The target is the CysO-cysteine peptidase from Planctomycetota.

Target sequence: MLCIDKDKLSEIEKEARQSYPVECCGLLLGTNTSEKKVIEVRSIRNTNTERSHDRYEIEGREFIKADKEAARKGLQIIGIYHSHPDHPAIPSDFDTEHAWCGYSYLIAAVENGIKIEIRSWVFDDEKKVFQEEEINES

Starting nanobody, numbered sequentially along the chain: DVQLVESGGGLVQPGGSLRLSCVASGFTFSSYVMGWVRQAPGKGLEWVSEIARPGHTYYADSVKGRFAISRDNAKNTLYLQMNRLKPEDTAVYYCARGDYDDDTYAYAGQGTQVTVSS

The predicted pose of the binder on its target:
């Protein structure tokens, strides 16, 4: 289960609409004690210039930089978010090939630049599939 | 006190492989970003690679695709697998603990010598 405030979800939705038809992406920073709780949303420039409409890429230095900042605040990287312009909020084969086990993958589908659907997924490394994760909005 | 002990260096021919190890003590290893830096003869320090606490990696362009950084938190050990070694990789390799202020140099060990020569 992923706990996230309404204003954090709104930030992601706004970015997804503003970036349409290009995929946006970023990191979810927070705590993962008894449940995952999003404390910070960190937008990251999508560096996949060749397939930016249906793929995203976050440079390794952005992960390192985010993890150092999270450590300073007593937080950790708990997930990745990205948008799916004109595709369902379901992990693609590309997402599966690049999945980090245990991370929340918060996907914002933007249909025709208007309709937003957000779903969250966690990769099960034993079964090699994403399983949908409940979002608890507060 | 913080200690980092590098090992695994040696003399190897171009195209060869080496695996460096760094055993850490005196701090909670799993709580830190870790990395490798190197110093070629007569040159300054060059950043090589870093690994985040959850395992995300980042590499200098000169080693990307040839080197692989990894960590074993249960053993307090950092690794660098170096493949397809070139004479330009000749250097002393240092293990470094990431500082939250990007100062990776503060806790380097004694280093381990890697020499790539035919």
């Amino acid at each position: 289960m992923l706990c996230i405030d309404k204003d954090k979800l709104s930030e992601i939705e706004k970015e997804a609409r503003q970036s349409y038809p290009v995929e946006c992406c970023g990191l979810l920073l927070g705590t993962n004690t008894s449940e995952k709780k999003v404390i910070e949303v960190r937008s990251i420039r999508n560096t996949n210039t060749e397939r930016s409409h249906d793929r995203y890429e976050i440079e390794g230095r952005e992960f390192i930089k985010a993890d150092k900042e999270a450590a300073r605040k007593g937080l950790q990287i708990i997930g990745i978010y990205h948008s799916h312009p004109d595709h369902p909020a379901i992990p693609s084969d590309f997402d599966t090939e690049h999945a980090w086990c245990g991370y929340s993958y918060l996907i914002a589908a933007v249909e025709n630049g208007i309709k937003i659907e957000i779903r969250s997924w966690v990769f099960d490394d034993e079964k090699k599939v994403f399983q949908e994760e409940e979002i608890n909005e507060s | 006190d913080v200690q980092l002990v590098e090992s695994g260096g040696g003399l190897v021919q171009p195209g060869g492989s080496l695996r460096l190890s760094c055993v850490a003590s005196g701090f909670t290893f799993s709580s830190y970003v870790m990395g490798w830096v190197r110093q070629a003869p007569g040159k300054g320090l060059e950043w090589v690679s870093e690994i985040a606490r959850p395992g995300h990696t980042y590499y200098a362009d000169s080693v990307k695709g040839r080197f692989a950084i990894s960590r074993d938190n249960a053993k307090n050990t950092l690794y660098l697998q170096m493949n397809r070694l070139k004479p330009e990789d000749t250097a002393v390799y240092y293990c470094a603990r990431g500082d939250y202020d990007d100062d990776t140099y503060a806790y380097a060990g004694q280093g381990t010598q890697v020499t790539v020569s035919s």

Nothing here has been tested at the bench, so every structure and every effect on binding is a model's prediction.

The first variant makes Y58->E in the starting nanobody, our initial template. The tyrosine rests against G60 and R61 on a target helix. Predicted affinity following the change turns out lower, and the template stays. The glutamate cannot be placed reliably, so the contacts offer no explanation, but putting an acid near the target's arginine is evidently not sufficient.

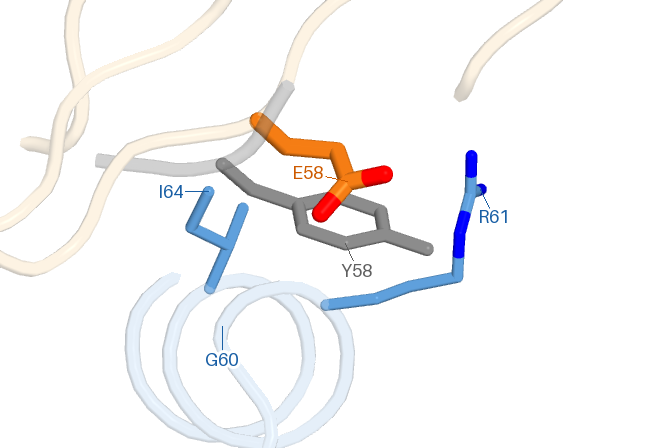
Y58->E beside target G60, R61 and I64, with the old side chain in gray, the new one in orange and target residues in blue. The close-ups each come from a single predicted structure, whose polar contacts are dashed; the text goes by what most predictions agree on, which may be fewer bonds.

D99->E lengthens a binder aspartate that has no consistent contact with the target. The change increases the binder's predicted affinity, and E99 goes into the template. The glutamate only grazes target K68. Its extra methylene may bring the negative charge closer to the lysine, although so light a contact is thin evidence for a mechanism.

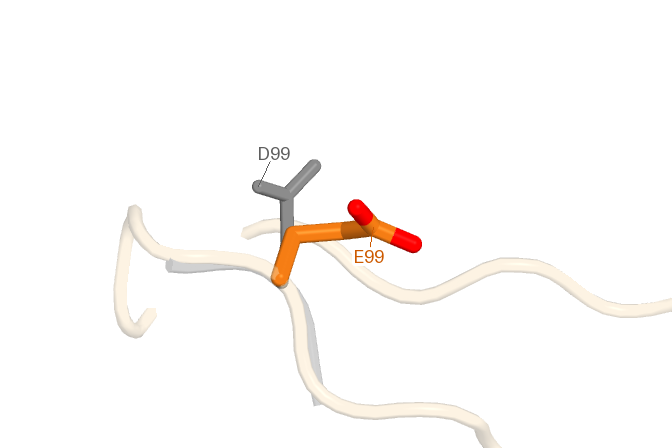
D99->E, with no target residue near enough to be drawn.

H56->Y replaces a histidine that nestles among target F63, W100 and Y103 and hydrogen-bonds to Y103. Modelled binding is far worse than that of the template, which keeps H56. No dependable pose emerges for the tyrosine. I suspect that its larger ring and more distant hydroxyl cannot reproduce the histidine's packing and hydrogen bond together.

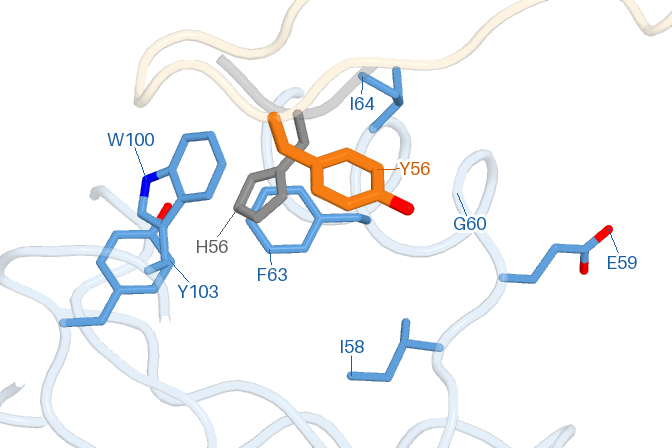
H56->Y among target residues including F63, I64, W100 and Y103.

H56->R puts a long, flexible cation in place of the same ring, against the same three target aromatics. With this change in the binder, predicted affinity falls sharply, and the histidine stays. The arginine's position is uncertain. Arginine can stack on aromatic rings and donate hydrogen bonds, so the difficulty here may be its length or its full charge.

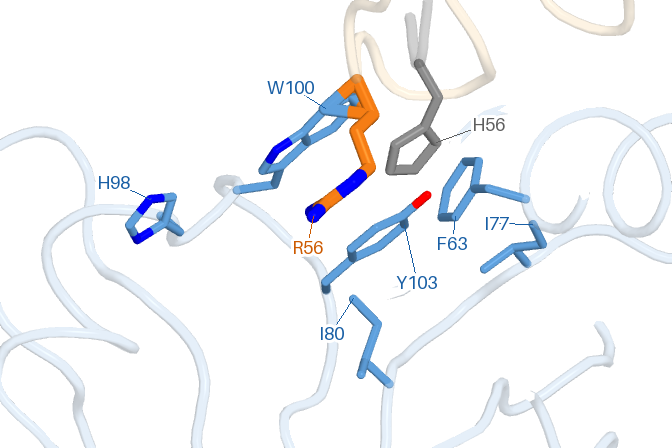
H56->R with target F63, W100, Y103 and their neighbours.

R53->Y changes a binder residue with several attachments. The arginine forms a salt bridge with target D67, lies against D67 and A71, and hydrogen-bonds to the backbone of D67 and L75, while its own backbone also bonds to D67. Computed affinity turns out much lower, so R53 remains. The model cannot settle the tyrosine, which lacks the charge for the salt bridge and probably cannot replace the guanidinium's hydrogen bonds.

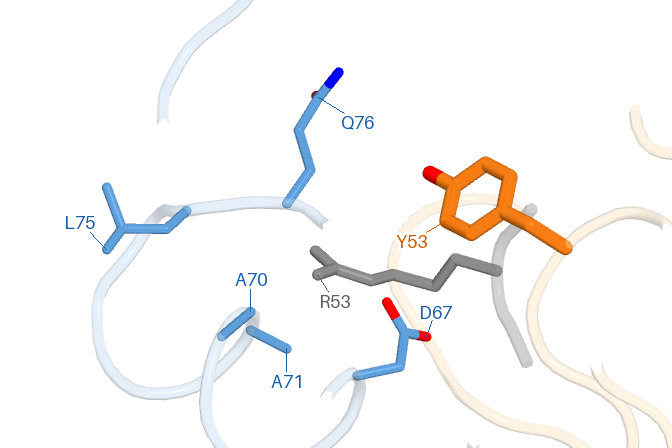
R53->Y laid onto the template's pose, beside target D67, A70, A71, L75 and Q76.

H56->M offers a flexible, nonpolar side chain to target F63, W100 and Y103, the histidine's partners. The change greatly decreases predicted affinity and is not kept. There is no trustworthy placement for the methionine. It cannot be expected to maintain the hydrogen bond to target Y103, which suggests that hydrophobic contact alone does not satisfy this site.

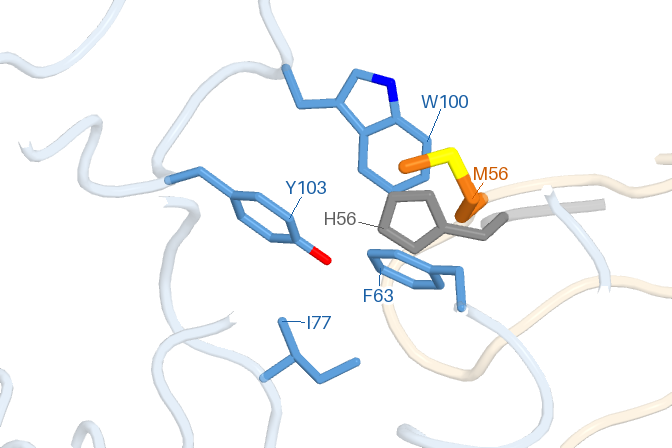
H56->M near target F63, I77, W100 and Y103.

A52->V adds two methyl groups to a binder alanine that sits against D67 on the target helix. Binding is predicted to be far poorer than the template's, and the alanine stays. The valine has no well-defined pose. The simplest reading is that the binder comes too close to the helix here to admit a branched side chain.

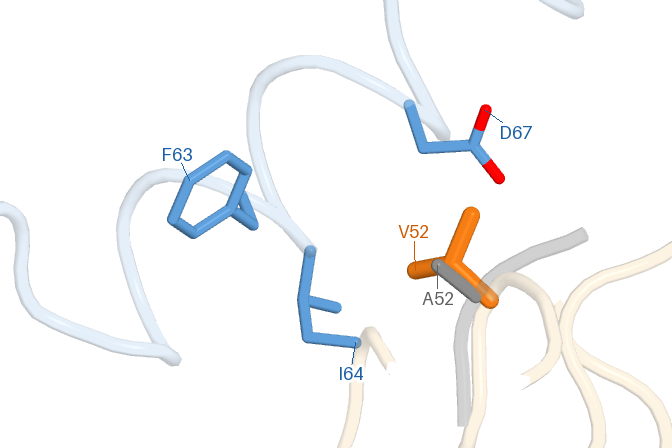
A52->V laid onto the template's pose, with target F63, I64 and D67.

Y58->D exchanges the ring lying on target G60 and R61 for a short acid. When you put it into the binder, predicted affinity rises, and D58 joins E99 in the template. The aspartate keeps both contacts. Its charge plausibly complements target R61, although no salt bridge is seen. Since glutamate carries the same charge and lost ground, the precise position of the carboxylate probably matters.

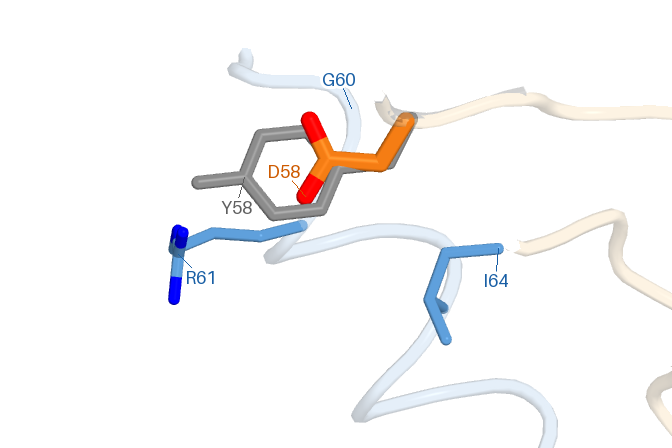
Y58->D beside target G60, R61 and I64.

G55->W places the largest side chain at a binder glycine that just brushes target W100. Expected affinity comes out much lower, and the glycine is retained. The tryptophan cannot be located with confidence. It may crowd the target loop, or the binder's own turn may need a backbone conformation that glycine adopts easily; this variant cannot distinguish the two.

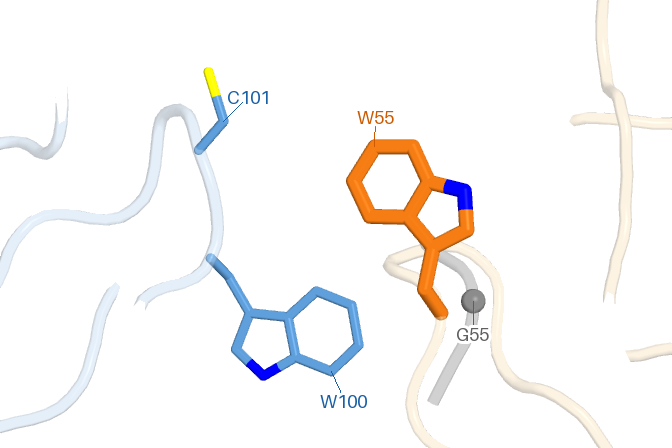
G55->W next to target W100 and C101.

A52->N brings a polar amide to the spot where the binder's methyl group meets target D67. This change cuts modelled affinity heavily, so the template is unchanged. Asparagine could in principle hydrogen-bond to the aspartate, but it finds no convincing position. With both a polar and a nonpolar replacement faring badly, lack of room is the likelier cause.

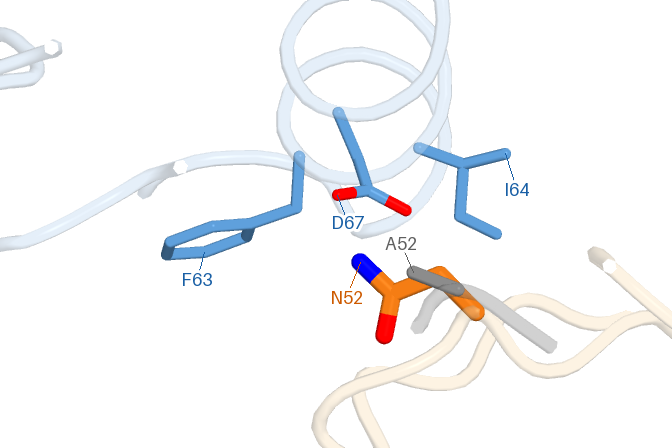
A52->N with target F63, I64 and D67.

H56->R is now made in the template carrying D58, where the histidine still touches target F63, W100 and Y103 and bonds to Y103. Predicted binding is far weaker than the template's, and the change is dropped. The arginine again has no reliable pose, so the added negative charge nearby does not seem to help accommodate it.

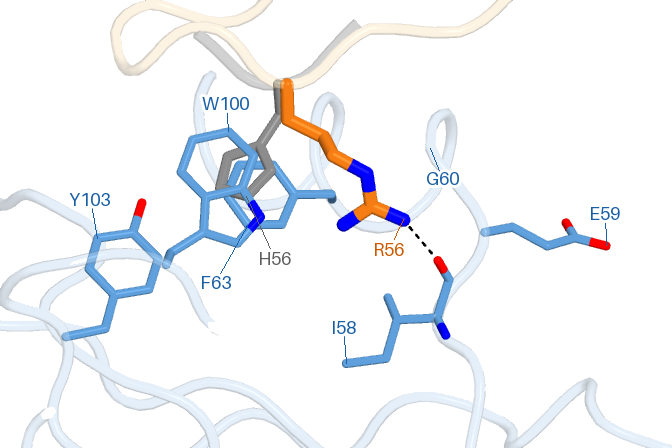
H56->R with target residues including G60, F63, W100 and Y103.

H56->Y is likewise repeated alongside D58, replacing the imidazole in the target's aromatic cluster with a phenol. With tyrosine there, computed affinity drops steeply, and H56 is kept. The new ring remains poorly defined. Having a smaller residue at binder position 58 apparently does little to make a larger ring fit at 56.

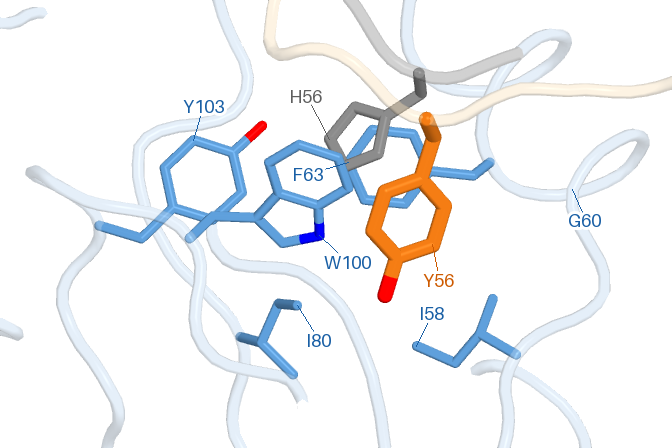
H56->Y with target F63, W100, Y103 and surrounding residues.

E50->F substitutes an aromatic ring for the binder glutamate that leans on target I64 and forms a salt bridge with K68. Affinity after the change is predicted to be much lower, and E50 stays. The phenylalanine still contacts I64, but the salt bridge is gone. Elsewhere, binder V33 gains contact with target D67, binder P54 meets target Y103, and binder H56 hydrogen-bonds to target W100. These additions do not compensate, which argues that the charge pair is worth more than the extra contact.

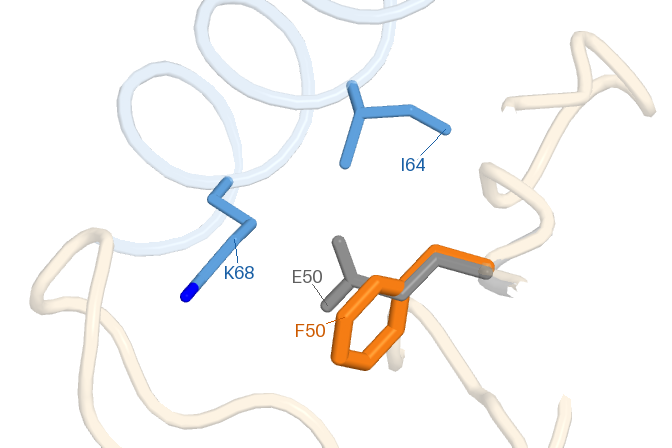
E50->F beside target I64 and K68.

R53->F removes the guanidinium that ties the binder to target D67 and the L75 backbone, along with the chain lying on A71. The change strongly reduces predicted affinity and is set aside. No clear pose is found for the phenylalanine. A ring might cover the target alanine, but it has nothing to offer the carboxylate or the backbone carbonyls.

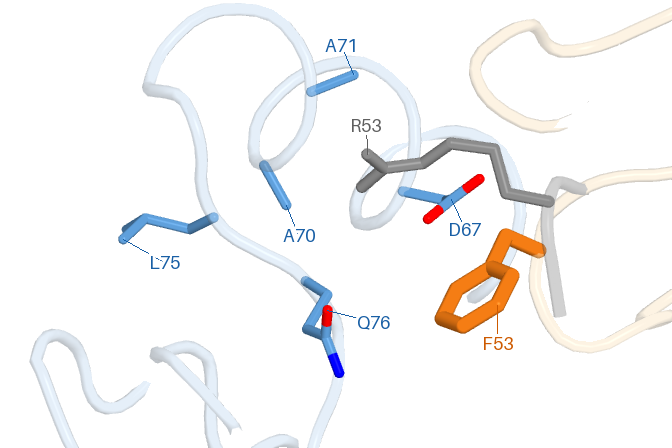
R53->F laid onto the template's pose, near target D67, A70, A71, L75 and Q76.

D58->T swaps the aspartate on target G60 and R61 for a neutral, branched residue of similar size. Modelled binding falls far short of the template's, so D58 remains. The threonine preserves both contacts and also reaches target I64, so lost packing does not explain the result. I would look instead to the missing charge near target R61, or to the branching.

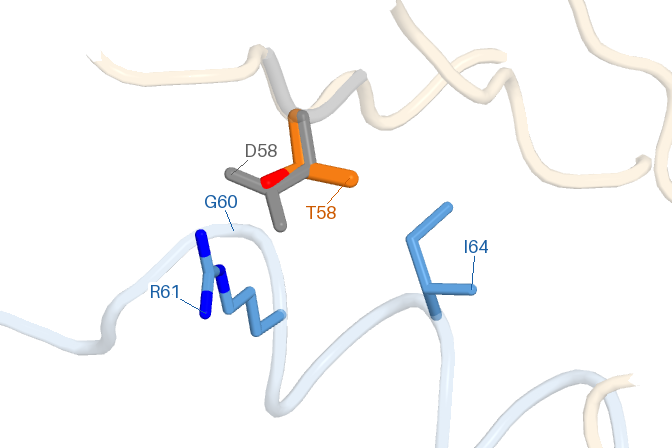
D58->T with target G60, R61 and I64.

D58->L presents target G60 and R61 with roughly the aspartate's shape in hydrocarbon form. When you make this change, expected affinity falls a long way, and the template keeps its aspartate. The leucine cannot be placed securely. Taken with threonine and glutamate, it suggests that aspartate's advantage comes from combining negative charge with a short reach.

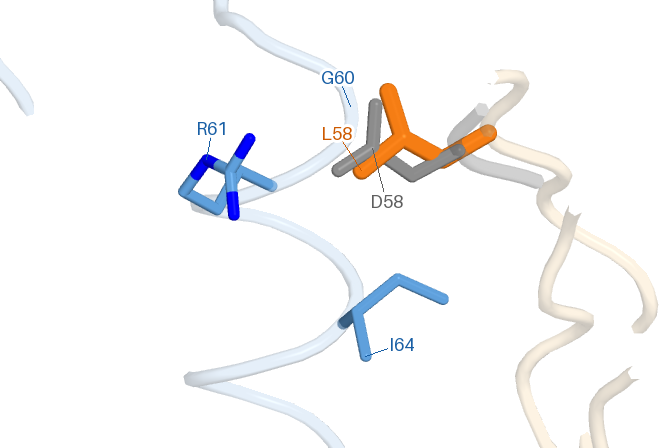
D58->L beside target G60, R61 and I64.

R53->L keeps some of the aliphatic character with which the arginine meets target D67 and A71, without the polar end that bonds to D67 and L75. Predicted affinity turns out far lower, and the arginine is retained. The leucine's pose is unresolved. As with the two aromatic replacements, the likely cost is the loss of the salt bridge and side-chain hydrogen bonds.

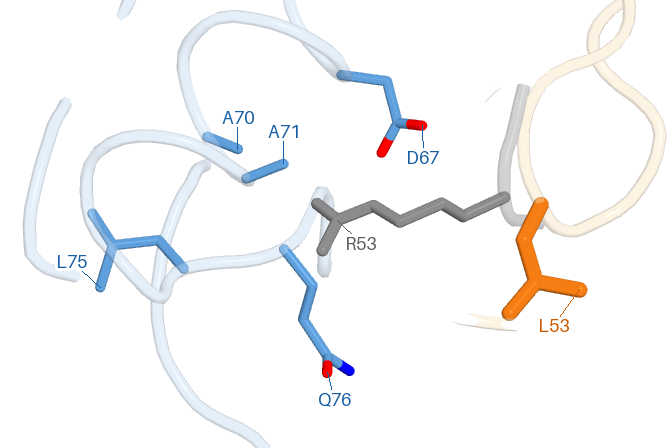
R53->L laid onto the template's pose, with target D67, A70, A71, L75 and Q76.

G98->T adds a small side chain at a binder glycine that makes no lasting contact with the target. The change increases predicted affinity, and T98 enters the template. The threonine lies against target K68, the lysine already engaged by binder V33 and E50. It probably fills unused space there, and it may also stiffen the binder loop.

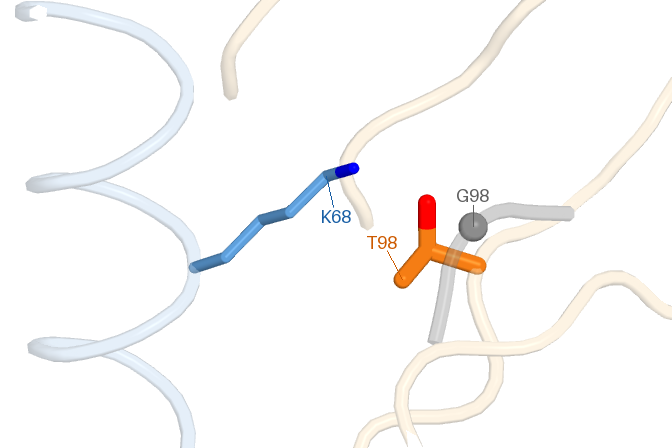
G98->T next to target K68.

The best design overall carries Y58->D, G98->T and D99->E. It is predicted to bind far better than the starting nanobody, with moderate confidence in the modelled interface.

Final sequence: DVQLVESGGGLVQPGGSLRLSCVASGFTFSSYVMGWVRQAPGKGLEWVSEIARPGHTDYADSVKGRFAISRDNAKNTLYLQMNRLKPEDTAVYYCARTEYDDDTYAYAGQGTQVTVSS

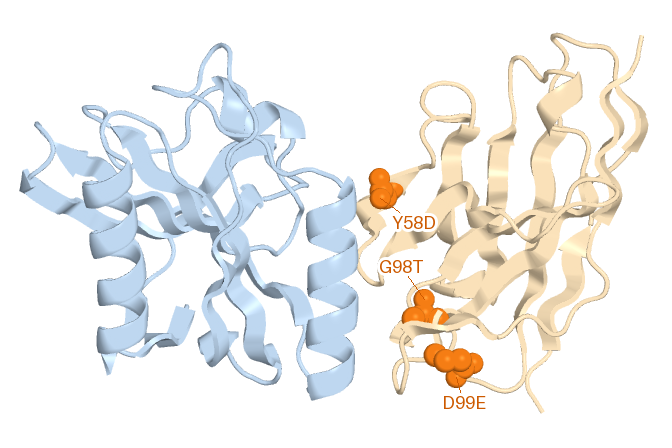
The whole final complex, with the target in pale blue, the binder in pale orange and the side chains that differ from the start as orange spheres.

The predictions favor a binder that matches the charges along the target helix from G60 to R72. That means arginine at binder position 53 for target D67 and the nearby backbone, glutamate at 50 for target I64 and K68, and a short acid at 58 beside target R61. Around target K68, they favor threonine at binder position 98 and glutamate at 99, though the latter hardly makes contact. In the final model, binder V33 also touches K68, binder D103 forms salt bridges with target K68 and R72, and binder Y100 rests on target A71 and R72 with a backbone hydrogen bond to R72. No variant tests those three binder positions.

At the target's aromatic cluster of F63, W100 and Y103, the predictions favor histidine at binder position 56, a compact ring that can both pack and hydrogen-bond, over tyrosine, arginine or methionine. They also favor leaving binder A52 and G55 small. The things to avoid are added bulk at those two positions, a longer acid at 58, and trading a charged side chain at 50, 53 or 58 for a neutral one, even when the replacement touches more of the target.